Interviewer: The target is a bacterial phosphoesterase, and the starting design is a 74-residue minibinder.

Target sequence: MKSIGVLSDTHGYLDERIFDHFANCDEIWHAGDIGSVEIIGQLQAFKPTRIVYGNIDTPQVRALTHENLHFEVEGFRVWITHIGGAPPRYNPQVMPVLKSNTPDIFVCGHSHILRVIRDKALNNMLYINPGAAGREGFHKFRTLLRFNLHEGLISQMEAIELGKRGVVYND

Starting design: EERFYHVNVEDEDGRTQEFEFDPEDRKSKRFEYRAGNLRVVVEFDEDDDGDRRVTFTLDADDFVFELDLDDFEE

Modelled complex:
């Protein structure tokens, strides 16, 4: 069994409460728009990480990360990329690969909208967008996801909403 | 400015079931729905720092489901 913590779109702000929420996770997945090299270092020092870059990331951040990650964990084929779109209208650059080599789990960010969907048209592929964990101004919801993977089963799916404590507002 | 967790599931008969959960509603800490092999449990918890945890248990590997957080309308 592996416990997974998923976040995205930190945009240069990593709330320290994330370490408490992910303390029991075995690995962390970051779906891009990281925003700083410091965040990469903090996550890597904390847990095994899988990190893709997003459209706002600098060359320095991109050099330490990947555009796409494909891997296997607990019998699941996983693909992480930043701009994936959402069912039923995936990114045109992603859709051909999804059809020809469908993963079990597809993770993206970018939209800042939390969504977890079984896509029936793609063999019940699990689509995941963890929403945004960074700051976006007042009344913006910051979210994380965590779940367990065990030999072809997904369990204990949890959405975590970060409270206003420790929020840094952006004018 | 309404915030809801929107849960859509499809049961073994192909019928769609839809649930909306307001995380601000403190009257219900746990919701459970069962139909055939479909089981949906939604549990709410808030820690001392004001962080909210919403746990979704979907006992239905063969069912289609959708979990979405509406944070701007509806």
């Amino acid at each position: 069994m592996k416990s997974i913590g998923v976040l995205s779109d930190t945009h240069g702000y990593l709330d320290e409460r994330i370490f408490d929420h992910f303390a029991n996770c075995d690995e962390i997945w970051h779906a891009g728009d990281i925003g700083s090299v410091e965040i990469i270092g903090q996550l890597q020092a904390f847990k095994p990480t899988r990190i893709v870059y997003g459209n706002i990331d600098t060359p320095q951040v991109r050099a330490l990360t990947h555009e796409n990650l494909h891997f296997e964990v607990e019998g699941f084929r996983v693909w992480i990329t930043h701009i994936g779109g959402a069912p039923p209208r995936y990114n045109p650059q992603v859709m051909p690969v999804l059809k020809s080599n469908t993963p079990d789990i597809f993770v993206c960010g970018h939209s800042h909208i939390l969504r977890v969907i079984r896509d029936k048209a793609l063999n019940n592929m699990l689509y995941i967008n963890p929403g945004a964990a960074g700051r976006e101004g007042f009344h913006k919801f910051r979210t994380l996801l965590r779940f367990n993977l065990h030999e072809g089963l997904i369990s204990q799916m949890e959405a975590i909403e970060l409270g206003k404590r420790g929020v840094v507002y952006n004018d | 400015e309404e915030r809801f967790y929107h849960v859509n599931v499809e049961d073994e008969d192909g019928r769609t079931q839809e649930f909306e959960f307001d995380p601000e509603d403190r009257k219900s800490k746990r919701f459970e729905y069962r139909a055939g092999n479909l089981r949906v449990v939604v549990e709410f918890d808030e820690d001392d720092d004001g962080d909210r945890r919403v746990t979704f248990t979907l006992d239905a590997d063969d069912f289609v489901f959708e979990l979405d957080l509406d944070d701007f309308e509806e």

How does the design sit?

Designer: Every structure and outcome here is a prediction, with no measured affinity behind it. The binder pairs strands with the target through backbone hydrogen bonds. Its Arg52, Val54 and Phe56 meet the target's Glu161, Ala159 and Met157, while its Phe65, Leu67 and Leu69 meet the target's Arg118, Val116 and Leu114. Charged side chains add salt bridges around these pairings.

Interviewer: The first round makes the mutations E10P and D51A. What happens?

Designer: The predicted effect is negative. The binder's Glu10 forms a salt bridge with the target's Lys120. Its Asp51 forms one with the target's Arg17 and hydrogen-bonds to His21 and the Gly163 backbone. Neither new side chain can do that work, and the variant has no reliable placement. Either mutation could be responsible.

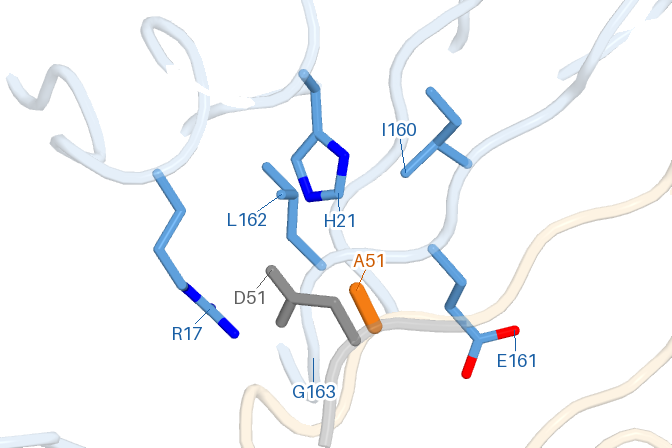
D51A beside the target's Arg17, His21 and Gly163, with the old side chain gray, the new one orange and target residues blue. Here and below, any dashes link polar atoms that lie close in one sampled model; the text goes by what most predictions agree on, which may be fewer bonds.

Interviewer: What about F56E with L67I?

Designer: That ranks far worse, and the model cannot settle on a pose. Both binder positions pair with target backbone, at Met157 and Val116 respectively. Glutamate may put a charge in greasy surroundings, and isoleucine branches closer to the backbone than leucine, but their effects cannot be separated.

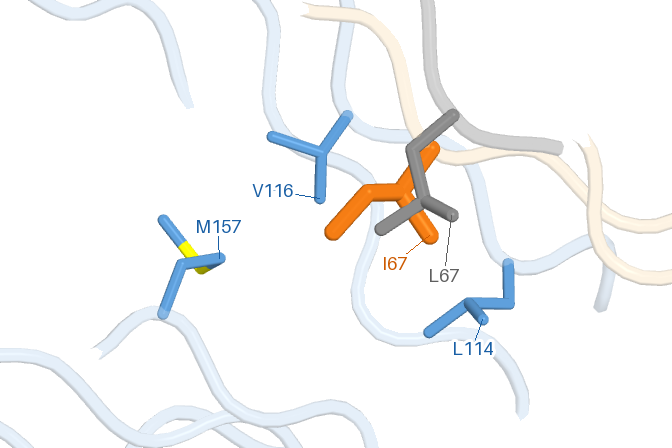
L67I with the target's Leu114, Val116 and Met157.

Interviewer: And E10D with D51K?

Designer: The calculation strongly disfavors it, leaving no trustworthy pose. Aspartate keeps the charge at binder position 10 but has less reach toward the target's Lys120. Lysine at 51 replaces the acidic partner of the target's Arg17 with a like charge, so repulsion is a plausible contributor.

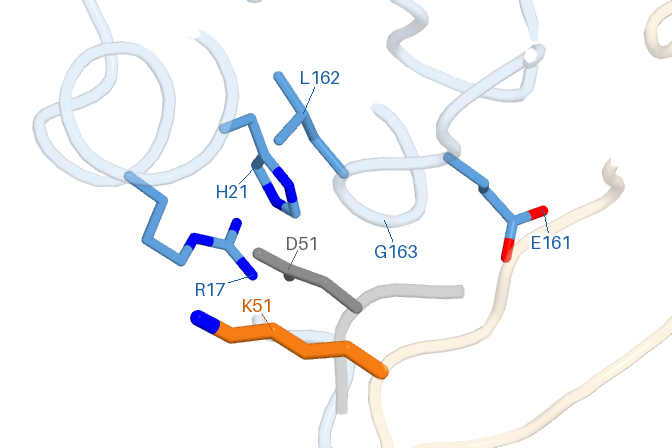
D51K with the target's Arg17, His21 and Gly163.

Interviewer: How do F65V and E66T fare?

Designer: The modelled interaction gets much weaker. In the incumbent, the binder's Phe65 rests against the target's Val116 and Arg118, while its Glu66 lies against Ile117 and bridges to Arg115. The variant's placement is uncertain, but giving up both a broad ring and a charge probably leaves this strand little grip.

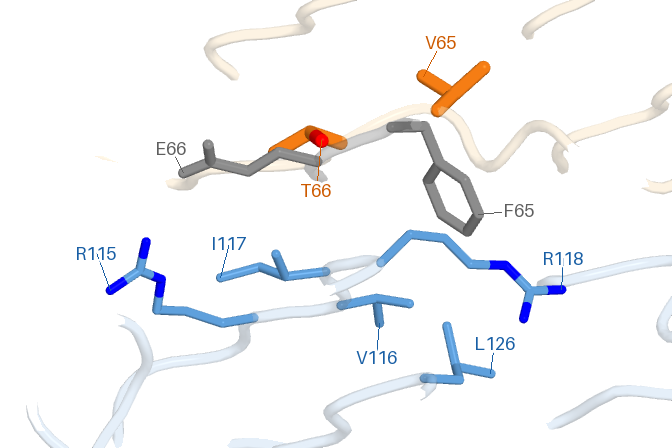
F65V and E66T laid onto the earlier design's pose, with the target's Arg115, Val116, Ile117 and Arg118.

Interviewer: What does F56V do alone?

Designer: Its predicted effect is positive, and it becomes the incumbent. The backbone bond to the target's Met157 remains. The binder's Arg53 and Asp61 gain contact with the target's Ile160 and Leu153, although its Tyr5 stops packing against Glu161. Valine is compact, nonpolar and well suited to strands, so it may let the paired strands settle better.

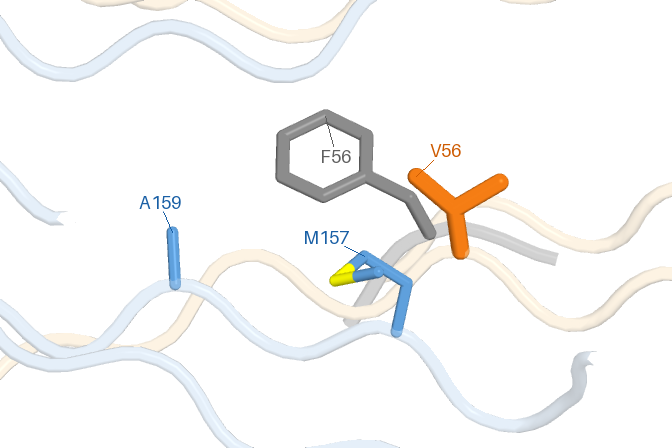
F56V with the target's Met157 and Ala159.

Interviewer: What comes of D49R?

Designer: The ranking is essentially unchanged, so the incumbent stays. The binder's Asp49, in a loop, only grazes the target's Arg17. Arginine lies against that residue and forms a salt bridge with the target's Asp20. The new contacts look attractive but bring no net predicted gain.

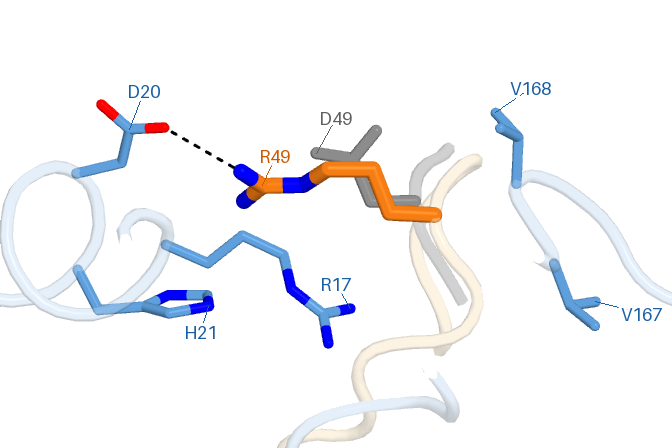
D49R with the target's Arg17, Asp20 and His21.

Interviewer: How about D47P and G50L?

Designer: The pair ranks worse. Proline loses the light touch that the binder's Asp47 has on the target's His21, and leucine merely brushes the target's Gly163 and Lys164. The binder's Glu1 gains a salt bridge to the target's Lys140, but its Asp51 and Arg53 lose packing on Arg17 and Ile160. Adding proline and removing glycine may constrain the turn between these binder strands.

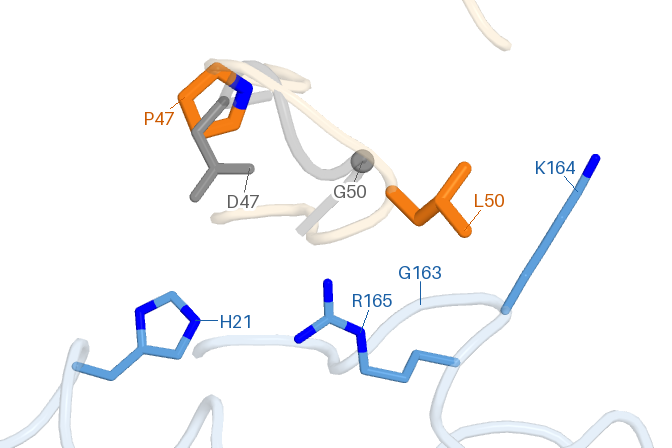
G50L and D47P with the target's His21, Gly163 and Lys164.

Interviewer: And the single mutation Y5I?

Designer: The predicted effect is strongly negative. The binder's Tyr5, on its first strand, hydrogen-bonds to the target's Glu161, whereas isoleucine keeps no consistent contact with the target. It lacks both the hydroxyl and the long, flat ring, and this round cannot say which matters.

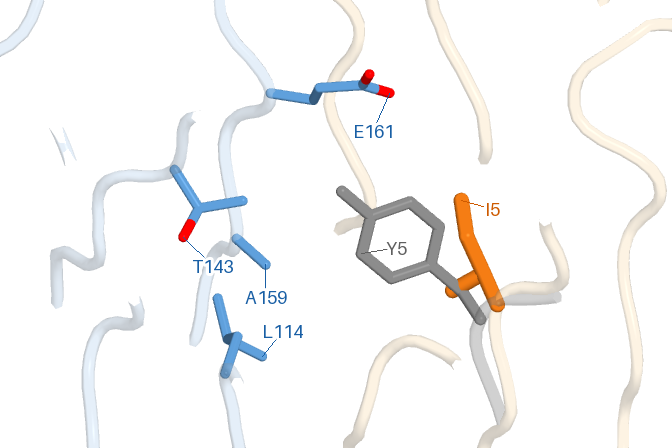
Y5I with the target's Leu114, Ala159 and Glu161.

Interviewer: Where do V56S and L58G land?

Designer: They rank far worse, with no dependable pose. The binder's Val56 pairs with the target's Met157, and its Leu58 lightly touches Ile154 and Ser155. Serine and glycine strip away nonpolar bulk and suit strands less well, so the binder's own strand may suffer along with the interface.

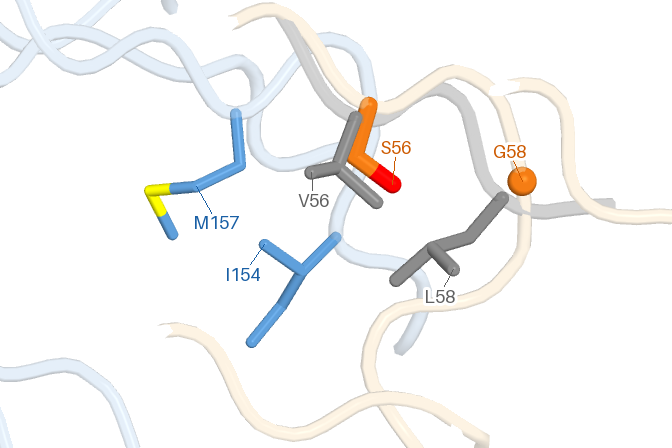
V56S and L58G with the target's Ile154 and Met157.

Interviewer: What is the outcome for D68E?

Designer: The modelled interaction gets weaker. The binder's Asp68 sits against the target's Arg115, but glutamate only skims it and Leu114. Next door, the binder's Leu69 loses contact with the target's Phe141. The charge is the same, so the extra length seems to be the problem.

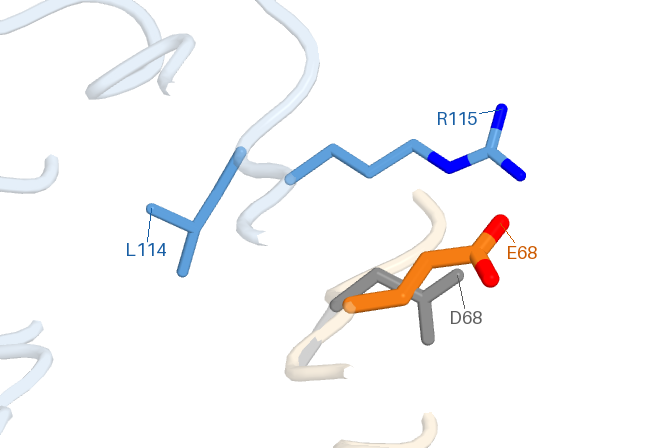
D68E with the target's Leu114 and Arg115.

Interviewer: What happens when D49R comes with A60S?

Designer: The calculation favors the pair, and both mutations carry forward. The binder's Arg49 again meets the target's Arg17 and Asp20, and Ser60, in a loop, now brushes Leu153. The binder's Tyr5 regains packing on the target's Glu161, while its Phe65 loses the backbone bond to Arg118. Since D49R alone is neutral, the gain points to serine or the combination, though so faint a contact hardly explains it.

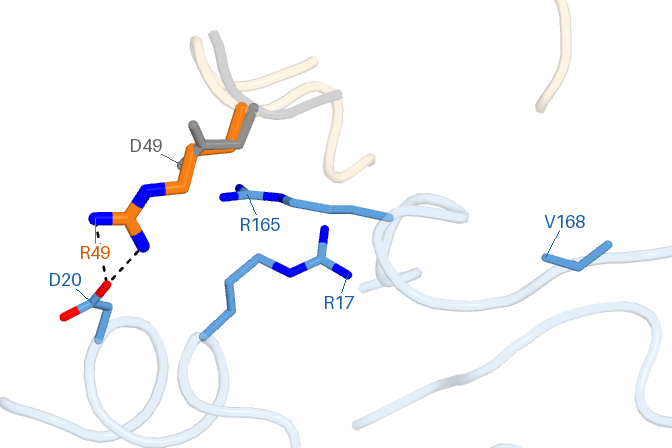
D49R with the target's Arg17, Asp20 and Arg165.

Interviewer: Next, D51P and F72Y?

Designer: That is heavily disfavored by the calculation, and no clear pose emerges. Proline removes the acid that links binder position 51 to the target's Arg17, His21 and Gly163, and it fits strands poorly. The binder's Phe72 has no regular target contact in the incumbent, so I suspect the proline, without being able to isolate it.

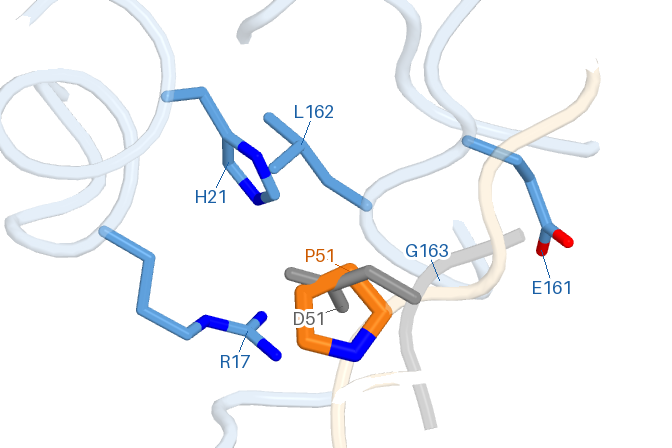
D51P with the target's Arg17, His21 and Gly163.

Interviewer: What do D47S and R52Y give?

Designer: A much weaker modelled interaction. Tyrosine at binder position 52 keeps the backbone bond to the target's Glu161 but loses arginine's salt bridge to it. Serine at 47 no longer touches the target's His21, and the binder's Tyr5 comes off Leu114. These modest changes do not clearly account for so large a drop.

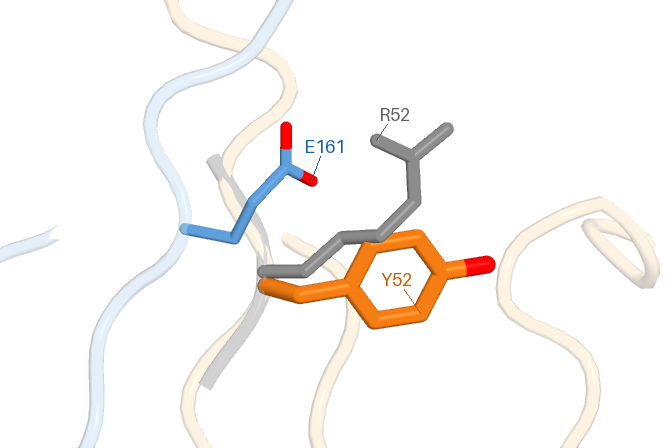
R52Y with the target's Glu161.

Interviewer: And Y5F with D47N?

Designer: The predicted effect is neutral, and neither is kept. The binder's Phe5 cannot hydrogen-bond to the target's Glu161, but it packs against that residue and Ala159. Its Asn47 grazes the target's His21 as aspartate does, while Asp51 loses packing on Arg17. Set beside Y5I, this suggests that the ring at position 5 matters more than the hydroxyl.

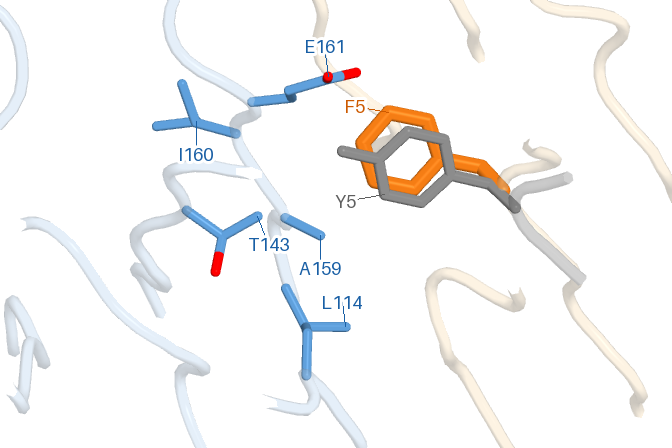
Y5F with the target's Leu114, Ala159 and Glu161.

Interviewer: How does R52K with V64I compare?

Designer: It ranks better and becomes the incumbent. The binder's Lys52 keeps the backbone bond to the target's Glu161 without the salt bridge, so that bridge appears dispensable. The larger Ile64 reaches the target's Arg118 as well as Lys120, plausibly covering their nonpolar stems. The binder's Asp68 takes over from Glu66 in bridging to the target's Arg115, and its Arg53 gains packing on Glu158, while its Tyr5 and Leu69 lose packing on Leu114 and Phe141. Neither mutation can take the credit alone.

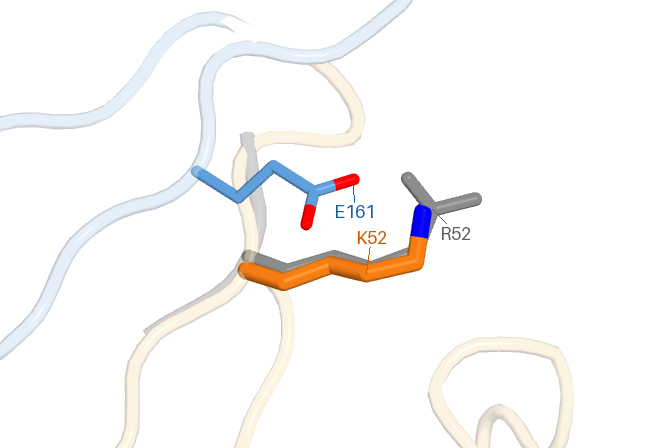
R52K with the target's Glu161.

Interviewer: What about E20Q and F65Y?

Designer: The calculation disfavors them. Binder position 20 has no lasting target contact either way. At 65, tyrosine restores the backbone bond to the target's Arg118 and touches Lys120, but gives up phenylalanine's packing on Val116 and Met157. The hydroxyl may draw the ring away from that nonpolar patch, though E20Q could also contribute.

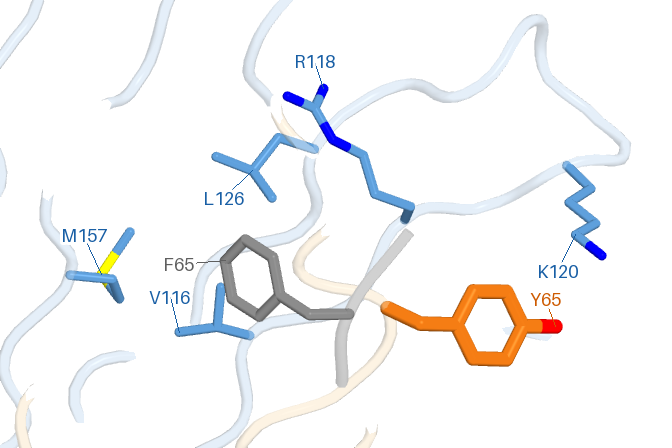
F65Y with the target's Val116, Arg118, Lys120 and Met157.

Interviewer: And P23L?

Designer: It ranks far worse. The binder's Pro23 sits in a loop without steady target contact, and leucine only just reaches the target's Glu161. The binder's Leu69 regains the target's Phe141, while its Ile64 loses Arg118. The contacts explain little, but proline may be holding the loop in shape.

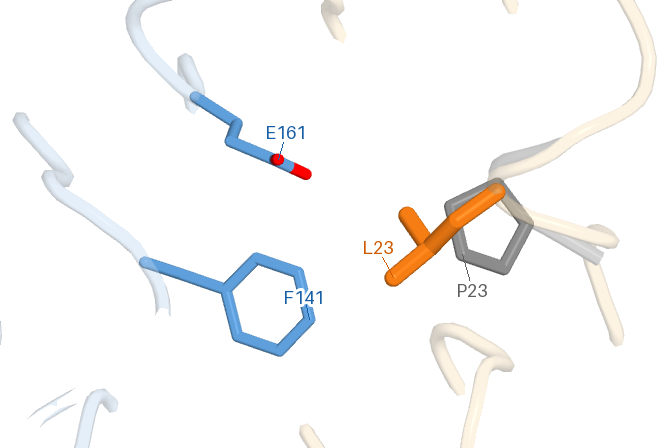
P23L with the target's Phe141 and Glu161.

Interviewer: Which design is best overall?

Designer: The one carrying F56V, D49R, A60S, R52K and V64I. It ranks far better than the start, and its predicted interface is confident.

Final design: EERFYHVNVEDEDGRTQEFEFDPEDRKSKRFEYRAGNLRVVVEFDEDDRGDKRVTVTLDSDDFIFELDLDDFEE

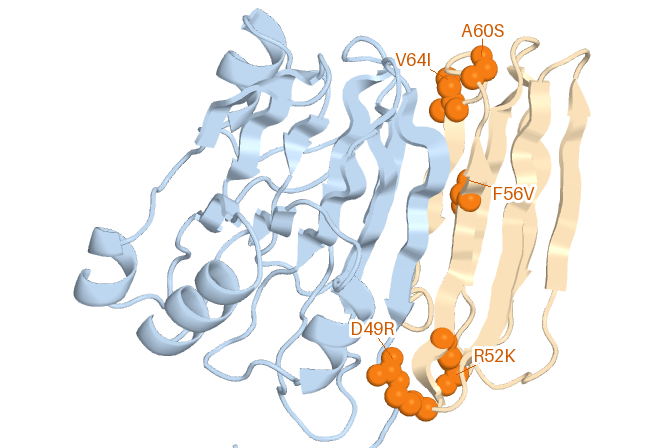
The final complex, with the target pale blue, the binder pale orange and the side chains that differ from the start as orange spheres.

Interviewer: So what does this target want from a binder?

Designer: The predictions favor backbone pairing from binder positions 52, 54 and 56 to the target's Glu161, Ala159 and Met157, and from 67 to Val116. Valine is preferred to phenylalanine at 56, and an aromatic ring suits position 5, near the target's Glu161. The best design also lays Phe65 on the target's Val116 and Met157, and Ile64 on Arg118 and Lys120.

For charges, the predictions favor short acids at binder positions 51 and 68, facing the target's Arg17 and Arg115. The evidence is direct at 68, while at 51 it comes only from paired mutations. The binder's Glu10, Arg49 and Arg53 bridge to the target's Lys120, Asp20 and Glu158, though the Arg49 bridge brings no predicted gain by itself.

The calculation argues against isoleucine at binder position 5, glutamate at 68 and leucine in place of Pro23. With less certainty, it also disfavors polar side chains at 56, valine or tyrosine at 65, and removing the acid at 51.